# Shaping a minibinder for an ArsR family regulator

A lone tryptophan sits on a strand at one edge of the binding site on this target, an ArsR family transcriptional regulator from Negativicutes. From there the site runs across a cysteine and a methionine to a helix bearing histidine, lysine and arginine. The structures and outcomes described here are computed by a structural model, so they are plausible predictions that no measurement has confirmed.

Target sequence: MKDLAQIFKALGDETRLEIVKMLRGRQLCVCEIMDAFKLSQPAISHHLKILRQAGVIDDAKEGKWVFYSLNPEAFRLIEAFLTQIRRLDEGEARRRPCSPYQIQQEEEEE

Starting binder, a helical protein of 77 residues: SKERERRYKRDIEKALADADDPKEAVFELRQLFFYLLHKGLATKRQVRSYAAFAIRLMKAKGWDTSDVNDMVEDLAQ

This is the structural model for those sequences.
């Protein structure tokens, strides 16, 4: 499992983010990915290598074809991290030891 | 063409420079050779010639080349 920092480093590039968007809900071969970009095959392959080594995408060989897809584990890790960060500011409600309501009720009961 | 041949040899050089070891090199070469064959940019004979060029470069790096020809024949058939 690649650590979270490596995943964010791999995603910190405009081209690699576009590749990830293309793979949403799909499997694509290298030719289909290349058709979307004005980059050489080695340049696209380099981006795919970075994504593969970070664990963001997987490759699968079917016959002569190699297909790429998103690795759901990488996105689960991102989601868990972001959820944790979002909840750091929520805090839990705390009971107050001395509330004005309690003081007022004691006076009225008298 | 002669221009295409020079371009693809440069692509091979870039793929091998990017690879960290011979197993990765074979994977990267497979992606390039598959692209050339699938798009009709090179014949099977031409890809075998490119593989010979790639083998020479890999040997200069001290890398094992034993899987390259098997990979090419798998793609060609």
């Amino acid at each position: 499992m690649k650590d979270l920092a490596q995943i964010f480093k791999a995603l910190g590039d405009e081209t690699r983010l576009e590749i990830v968007k293309m793979l949403r809900g799909r499997q694509l071969c290298v030719c289909e990915i290349m058709d979307a970009f004005k980059l050489s095959q080695p340049a696209i392959s380099h981006h795919l290598k970075i994504l593969r080594q970070a664990g963001v995408i997987d490759d699968a060989k079917e016959g002569k074809w190699v297909f790429y897809s998103l690795n759901p584990e990488a996105f689960r890790l991102i989601e868990a991290f972001l959820t944790q960060i979002r909840r750091l500011d929520e805090g839990e409600a705390r009971r107050r030891p001395c509330s004005p309501y309690q003081i007022q009720q004691e006076e009225e009961e008298e | 063409s002669k221009e295409r041949e020079r371009r693809y040899k440069r692509d091979i050089e870039k793929a091998l420079a990017d690879a960290d070891d011979p197993k990765e090199a074979v994977f990267e070469l497979r992606q390039l050779f598959f692209y050339l064959l699938h798009k009709g940019l090179a014949t099977k004979r031409q890809v075998r010639s490119y593989a010979a060029f790639a083998i020479r470069l890999m040997k200069a790096k001290g890398w094992d080349t034993s899987d390259v020809n098997d990979m090419v024949e798998d793609l060609a058939q």

Every substitution is in the binder. Each design is made from the best design so far and compared with it, and its substitutions carry forward only where stated.

## Design 1: His38→Tyr and Asp67→Lys

Q: Binder His38, on helix 2, rests against target Cys31 and Trp65, while Asp67, on helix 4, has no lasting contact with the target. What do His38→Tyr and Asp67→Lys do?

A: Predicted affinity is essentially unchanged, and neither is kept. Tyr38 touches the same two residues, and Lys67 stays out of the interface. One ring appears able to stand in for the other.

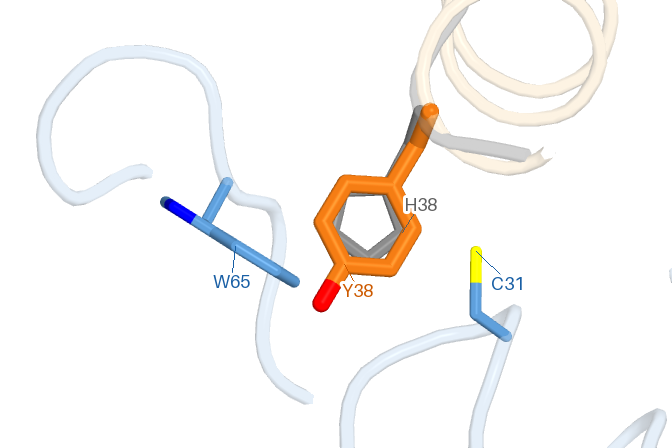
His38→Tyr, with the old side chain in gray, the new one in orange, and target Cys31 and Trp65 in blue. The close-ups each come from a single predicted structure, whose polar contacts are dashed; the description keeps to bonds found in a majority of the models.

## Design 2: Arg30→Gln and Asp74→Glu

Q: Binder Arg30, on helix 2, hydrogen-bonds to the backbone of target Gly63 and Lys64 but lies near the like charge of target Lys61. Binder Asp74, on helix 4, only grazes Lys64. What follows from Arg30→Gln and Asp74→Glu?

A: The pair is predicted to boost binding, and both carry forward. Gln30 keeps the backbone bond to target Lys64, Glu74 forms a salt bridge with target Lys61, and binder Leu75 now nestles against Lys64. Removing a repulsion and lengthening the acid could each help, but this design cannot separate them.

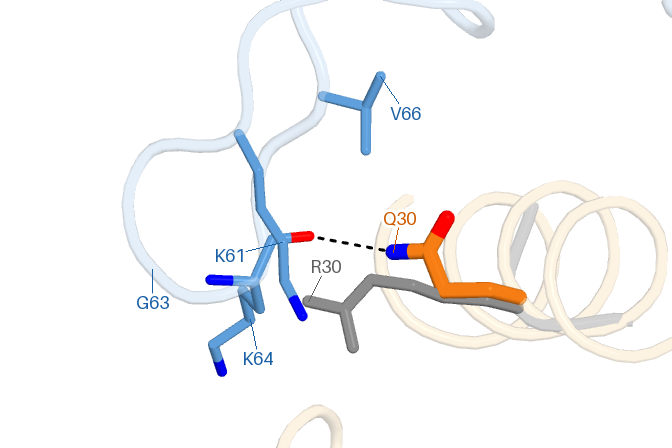
Arg30→Gln beside target Lys61, Gly63, Lys64 and Val66.

## Design 3: Phe27→Lys and Tyr35→Val

Q: On binder helix 2, Phe27 lies against target Arg52, Asp59 and Val66, and Tyr35 against target Cys31, Met34 and Gln41. How does a design with Phe27→Lys and Tyr35→Val fare?

A: Predicted affinity falls sharply, and both are dropped. The binder can no longer be placed reliably, so its new contacts are unknown. Lysine would bring a positive charge toward target Arg52, and valine may be too short to reach the partners of Tyr35.

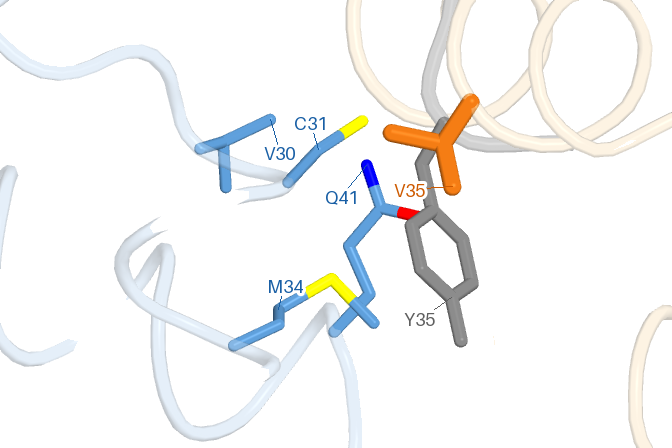
Tyr35→Val with target Val30, Cys31, Met34 and Gln41.

## Design 4: Phe27→Met

Q: The ring of binder Phe27 spans target Arg52, Asp59 and Val66. What happens with Phe27→Met alone?

A: It is predicted to diminish binding greatly, so Phe27 stays. No trustworthy bound arrangement emerges. Methionine is hydrophobic but flexible, which suggests that this patch needs the broad, rigid face of a ring.

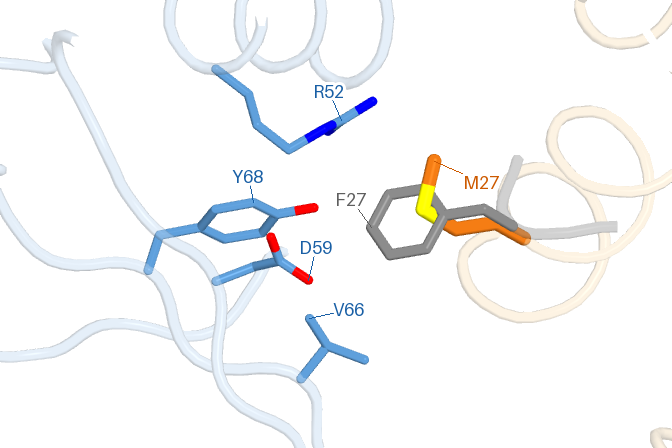
Phe27→Met among target Arg52, Asp59, Val66 and Tyr68.

## Design 5: Phe34→Tyr

Q: Binder Phe34, on helix 2, sits against target Cys31, Lys64 and Trp65. What is the effect of Phe34→Tyr, which adds a hydroxyl?

A: Predicted affinity falls steeply, and the substitution is discarded. The modelled complex is too uncertain to show contacts. The hydroxyl may lack room, or it may be buried without a hydrogen-bond partner.

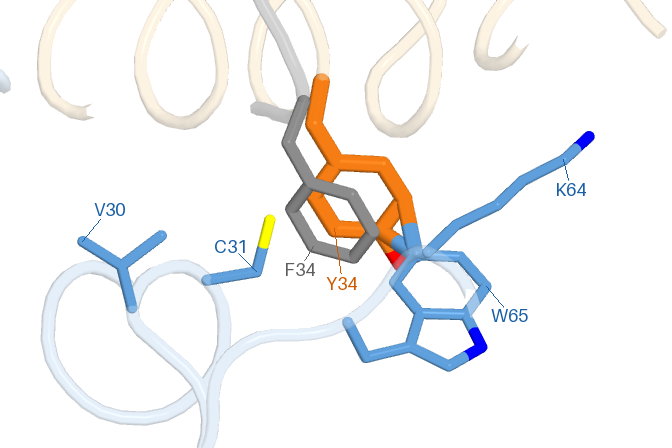
Phe34→Tyr beside target Val30, Cys31, Lys64 and Trp65.

## Design 6: Asp18→Glu and Tyr35→Gln

Q: Binder Asp18, on helix 1, touches and hydrogen-bonds to target His46 and has a backbone hydrogen bond with target Lys49. Binder Tyr35 covers target Cys31, Met34 and Gln41. What comes of Asp18→Glu and Tyr35→Gln?

A: Together they are predicted to diminish binding severely, and neither is kept. The binder finds no dependable position. The longer acid might misalign the bond to His46, or glutamine might cover too little surface. Either could be responsible.

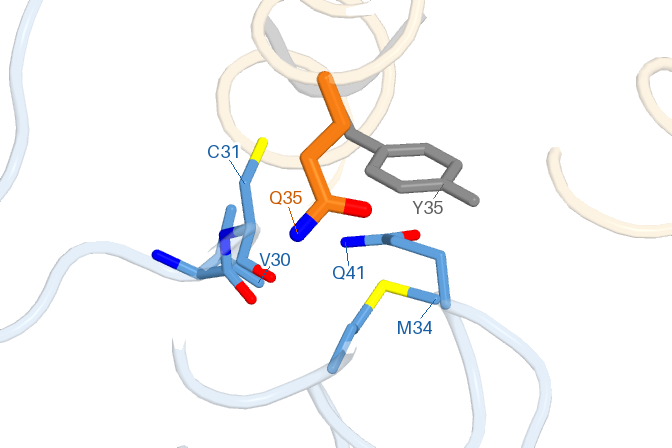
Tyr35→Gln, laid onto the earlier design's pose, with target Val30, Cys31, Met34 and Gln41.

## Design 7: Phe27→Leu and Tyr35→Phe

Q: Binder Phe27 meets target Arg52, Asp59 and Val66, and binder Tyr35 meets target Cys31, Met34 and Gln41. What do Phe27→Leu and Tyr35→Phe do?

A: Predicted affinity falls far below that of the best design so far, which stands. No convincing complex forms. Losing the ring at position 27 is a likely cause, given the result with methionine, although the missing hydroxyl at 35 cannot be judged separately.

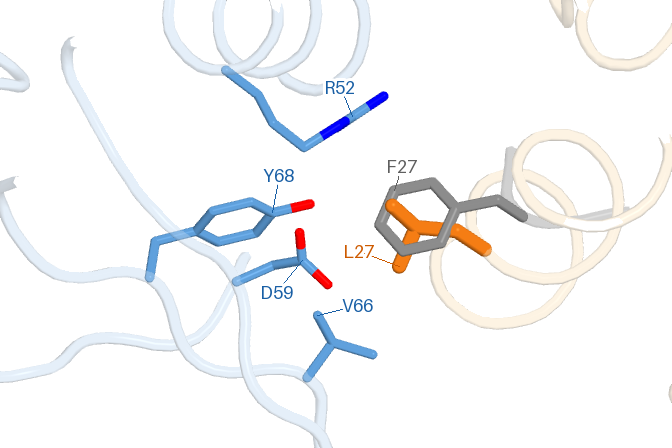
Phe27→Leu with target Arg52, Asp59, Val66 and Tyr68.

## Design 8: Lys14→Met and Asp20→Leu

Q: Binder Lys14, on helix 1, leans on target Pro42, and binder Asp20, in a loop, forms a salt bridge with target Lys49. What happens with Lys14→Met and Asp20→Leu?

A: The pair is predicted to diminish binding and is set aside. Met14 only brushes Pro42, and Leu20 hardly reaches Lys49. Leucine cannot pair with a charge, so the lost salt bridge is a plausible cause, as is the looser contact with the proline.

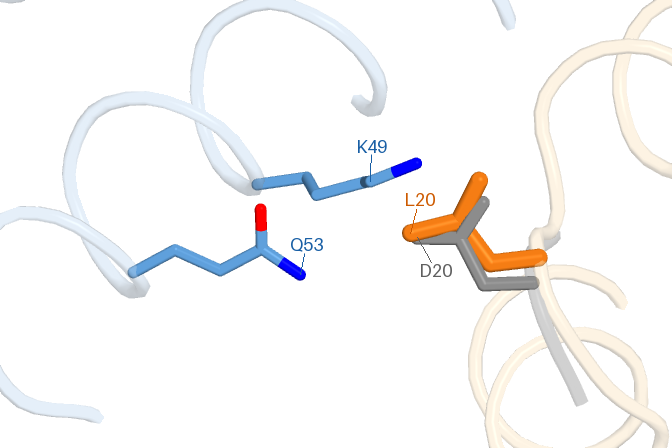
Asp20→Leu near target Lys49 and Gln53.

## Design 9: Phe34→Ala

Q: Binder Phe34 occupies the space beside target Cys31, Lys64 and Trp65. How does Phe34→Ala, which leaves a methyl group there, affect the design?

A: Predicted affinity falls a long way, so Phe34 remains. Where the binder would sit becomes unclear. Alanine probably leaves bare the nonpolar surface that the ring covers.

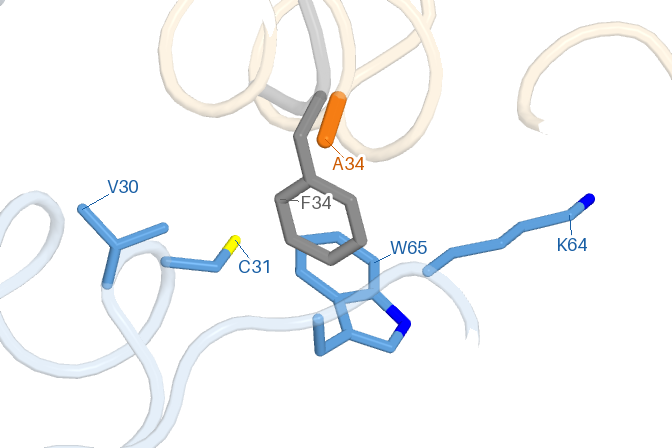
Phe34→Ala with target Val30, Cys31, Lys64 and Trp65.

## Design 10: Phe34→Ser and His38→Lys

Q: Binder Phe34 and His38, a helical turn apart, both touch target Cys31 and Trp65, and Phe34 also meets target Lys64. What follows from Phe34→Ser and His38→Lys?

A: They are predicted to diminish binding drastically, and both are dropped. There is no credible bound structure to inspect. The other variants at position 34 suggest that losing phenylalanine would be enough, so little can be concluded about Lys38.

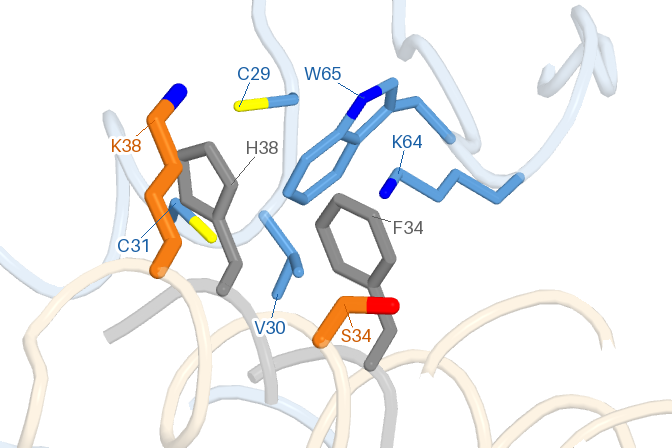
Phe34→Ser and His38→Lys beside target Cys29, Val30, Cys31, Lys64 and Trp65.

## Design 11: Gln31→Ile

Q: Binder Gln31, on helix 2, lies against target Val66 and Tyr68 and hydrogen-bonds to the latter. What does Gln31→Ile do?

A: Predicted affinity falls heavily, and Gln31 is retained. The binder's placement is too doubtful to interpret. An isoleucine side chain cannot hydrogen-bond, and its branch near the backbone may also fit poorly.

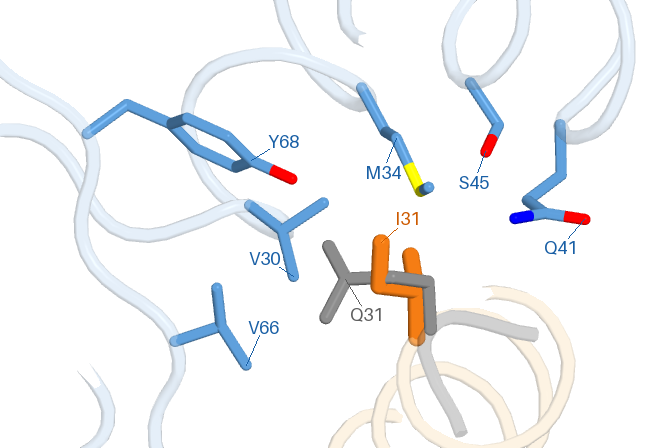
Gln31→Ile among target Val30, Met34, Gln41, Ser45, Val66 and Tyr68.

## Design 12: Asp11→Glu and Leu75→Asp

Q: Binder Asp11, on helix 1, touches target Pro42. Binder Leu75, on helix 4, rests on target Lys64 and shares a backbone hydrogen bond with it. How do Asp11→Glu and Leu75→Asp fare?

A: This pair is predicted to diminish binding greatly and is not kept. No reliable complex is available to explain why. Aspartate would remove a nonpolar contact and could destabilize helix 4, but the longer acid at position 11 may contribute.

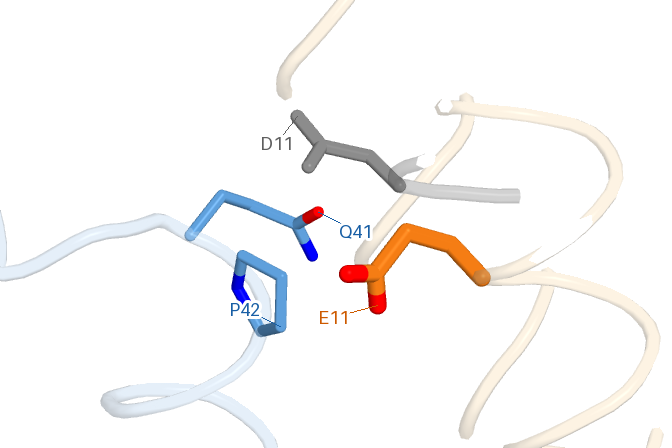
Asp11→Glu next to target Gln41 and Pro42.

## Design 13: Glu74→Arg and Gln77→Asn

Q: Binder Glu74 pairs with the charge of target Lys61, and the binder's terminal Gln77 has a backbone hydrogen bond with target Lys64. What is the effect of Glu74→Arg and Gln77→Asn?

A: Predicted affinity falls sharply, and neither carries forward. The binder settles into no clear position. Reversing the charge near Lys61 probably turns attraction into repulsion, though the shorter side chain at 77 is not tested alone.

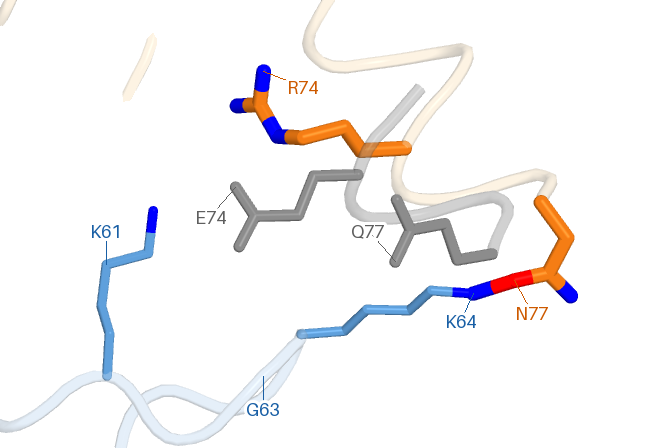
Glu74→Arg and Gln77→Asn with target Lys61, Gly63 and Lys64.

## Design 14: Lys14→Glu and Phe27→Tyr

Q: Binder Lys14 contacts target Pro42, and binder Phe27 contacts target Arg52, Asp59 and Val66. What comes of Lys14→Glu and Phe27→Tyr?

A: Predicted affinity rises, making this the best design so far. Glu14 still touches Pro42. Tyr27 lies against Arg52 and Asp59 and hydrogen-bonds to target Asp59 and Tyr68, while binder Lys39 loses a contact with target Cys31. Tyrosine preserves the ring and finds partners for its hydroxyl, and glutamate may suit a site rich in positive charge. Either could account for the gain.

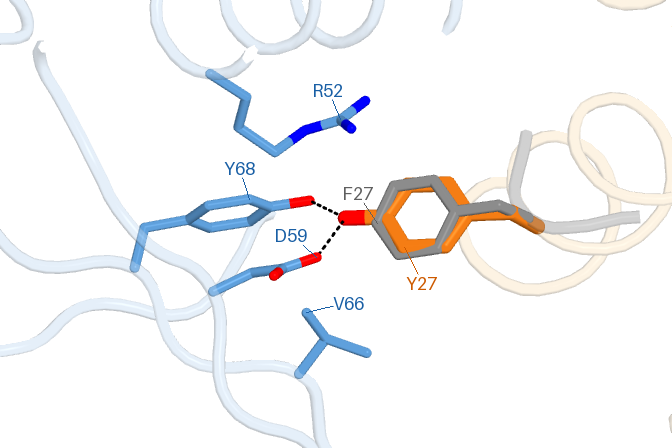
Phe27→Tyr among target Arg52, Asp59, Val66 and Tyr68.

## Design 15: Tyr35→Arg

Q: Binder Tyr35 lies across target Cys31, Met34 and Gln41. What happens with Tyr35→Arg?

A: It is predicted to boost binding and carries forward. Arg35 touches the same residues, and binder Gln31 gains a backbone hydrogen bond with target Gln41. However, binder Phe34 and His38 lose contact with target Cys31, and binder Lys39 loses its salt bridge to target Asp35. Arginine's long chain and flat tip can apparently replace the ring, but the contacts do not explain the net gain.

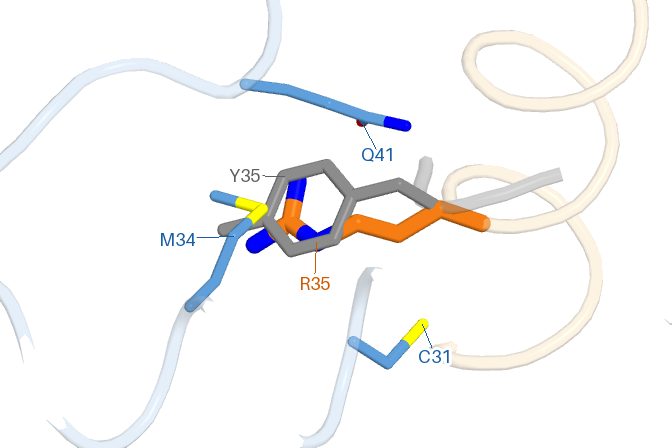
Tyr35→Arg against target Cys31, Met34 and Gln41.

## Design 16: Gln30→Arg

Q: Binder Gln30 hydrogen-bonds to the backbone of target Lys64. What does Gln30→Arg, a return to the starting residue, do?

A: Predicted affinity holds about level, so Gln30 stays. Arg30 bonds to the backbone of target Gly63 and Lys64 and presses against target Lys61 despite their like charges. Binder Glu74 regains its salt bridge with Lys61, which the best design so far lacks. Attraction and repulsion may cancel. The result hints that Asp74→Glu matters more in design 2, although the surrounding sequence now differs.

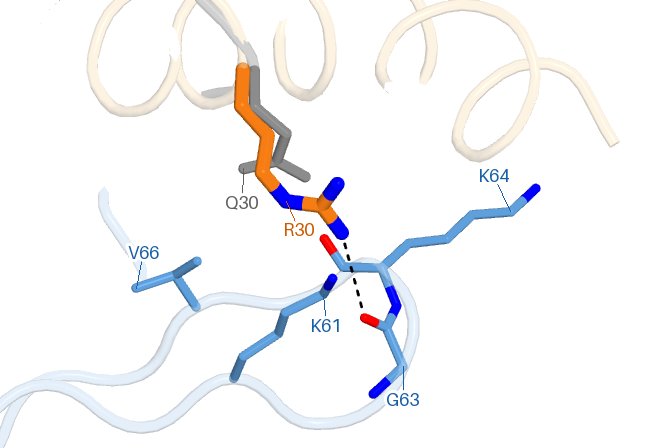
Gln30→Arg beside target Lys61, Gly63, Lys64 and Val66.

## Design 17: Gln31→Asn

Q: Binder Gln31 touches target Val66, hydrogen-bonds to target Tyr68 and has a backbone bond with target Gln41. How does Gln31→Asn, one carbon shorter, fare?

A: Predicted affinity falls, and the substitution is dropped. Asn31 keeps both hydrogen bonds but loses the contact with Val66. Binder Gln30 also loses its bond to target Lys64, while binder Lys39 regains its salt bridge to target Asp35. Glutamine's length seems to let it pack and bond at once.

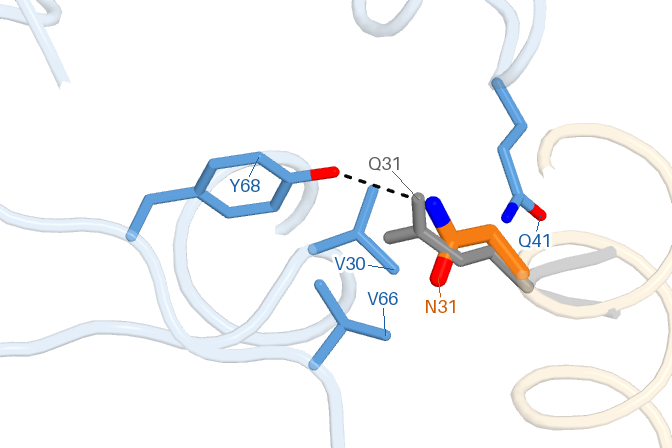
Gln31→Asn with target Val30, Gln41, Val66 and Tyr68.

## Design 18: Gln31→Met and Glu74→Asp

Q: Binder Gln31 engages target Gln41, Val66 and Tyr68, while binder Glu74 now only skims target Lys64. What follows from Gln31→Met and Glu74→Asp?

A: They are predicted to diminish binding by a wide margin, and neither is kept. Met31 fits against target Val30, Val66 and Tyr68 and keeps the backbone bond with Gln41, but the hydrogen bond to Tyr68 disappears. Asp74 still skims Lys64, and binder Gln30 loses its bond there. Binder Phe34 regains target Cys31, and binder Lys39 regains target Asp35. The missing bond to Tyr68 would fit the isoleucine result, though the shorter acid may share the blame.

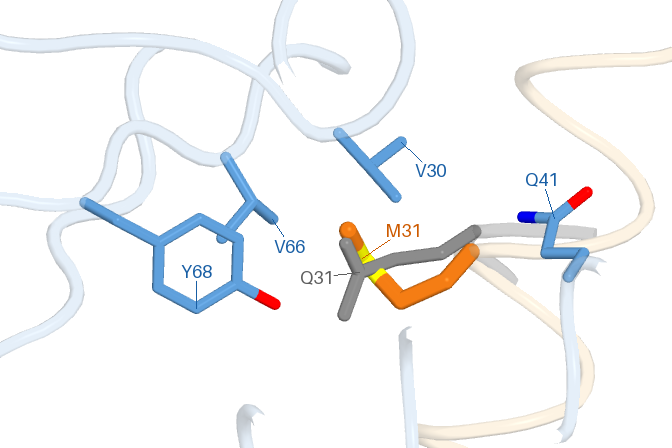
Gln31→Met among target Val30, Gln41, Val66 and Tyr68.

## Design 19: Tyr27→Phe

Q: Binder Tyr27 rests on target Arg52 and Asp59 and hydrogen-bonds to target Asp59 and Tyr68. What is the effect of Tyr27→Phe?

A: Predicted affinity scarcely moves, and Tyr27 remains. Phe27 touches target Asp59 and Val66 and makes neither hydrogen bond. The ring appears to matter more than the hydroxyl, whose bonds may only repay the cost of leaving water. This points tentatively to Lys14→Glu as the source of the gain in design 14.

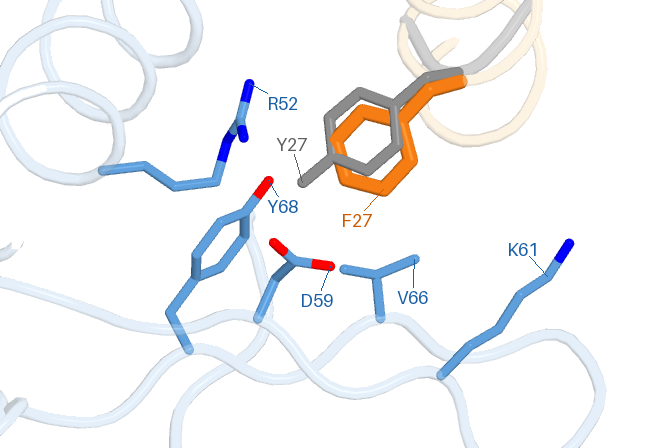
Tyr27→Phe with target Arg52, Asp59, Lys61, Val66 and Tyr68.

## The resulting binder

The best design overall is design 15, which carries Lys14→Glu, Phe27→Tyr, Arg30→Gln, Tyr35→Arg and Asp74→Glu. Its predicted affinity is far above that of the start, and its interface is modelled with confidence.

Final sequence: SKERERRYKRDIEEALADADDPKEAVYELQQLFFRLLHKGLATKRQVRSYAAFAIRLMKAKGWDTSDVNDMVEELAQ

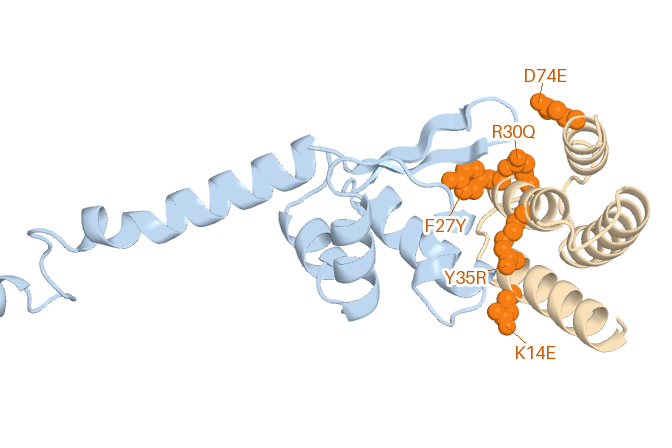
The whole final complex, with the target in pale blue, the binder in pale orange and the side chains that differ from the start as orange spheres.

## What this target wants from a binder

The predictions place the core of the interface on binder helix 2. They favor an aromatic ring at position 27, either phenylalanine or tyrosine, near target Arg52 and Asp59. At 31 they favor glutamine, which both reaches target Val66 and bonds to target Tyr68. At 34 they favor phenylalanine against target Lys64 and Trp65. Arginine is preferred to tyrosine at 35, across target Cys31, Met34 and Gln41. Position 30 accepts glutamine or arginine, and 38 appears to accept histidine or tyrosine.

Around this core, the favored designs present acids to a largely positive surface. Binder Asp20 and Glu24 pair with target Lys49, binder Glu28 pairs with target Arg52, and binder Asp18 bonds to target His46. Glutamate at 14 and 74 and leucine at 75 also appear favorable, although none is tested alone.

The predictions argue against removing the ring at 27, shrinking the ring at 34 or adding a hydroxyl to it, and making 31 shorter or nonpolar. Less certainly, because the evidence comes from paired substitutions, they also argue against losing the acid at 20, placing a positive charge at 74, or putting an acid at 75.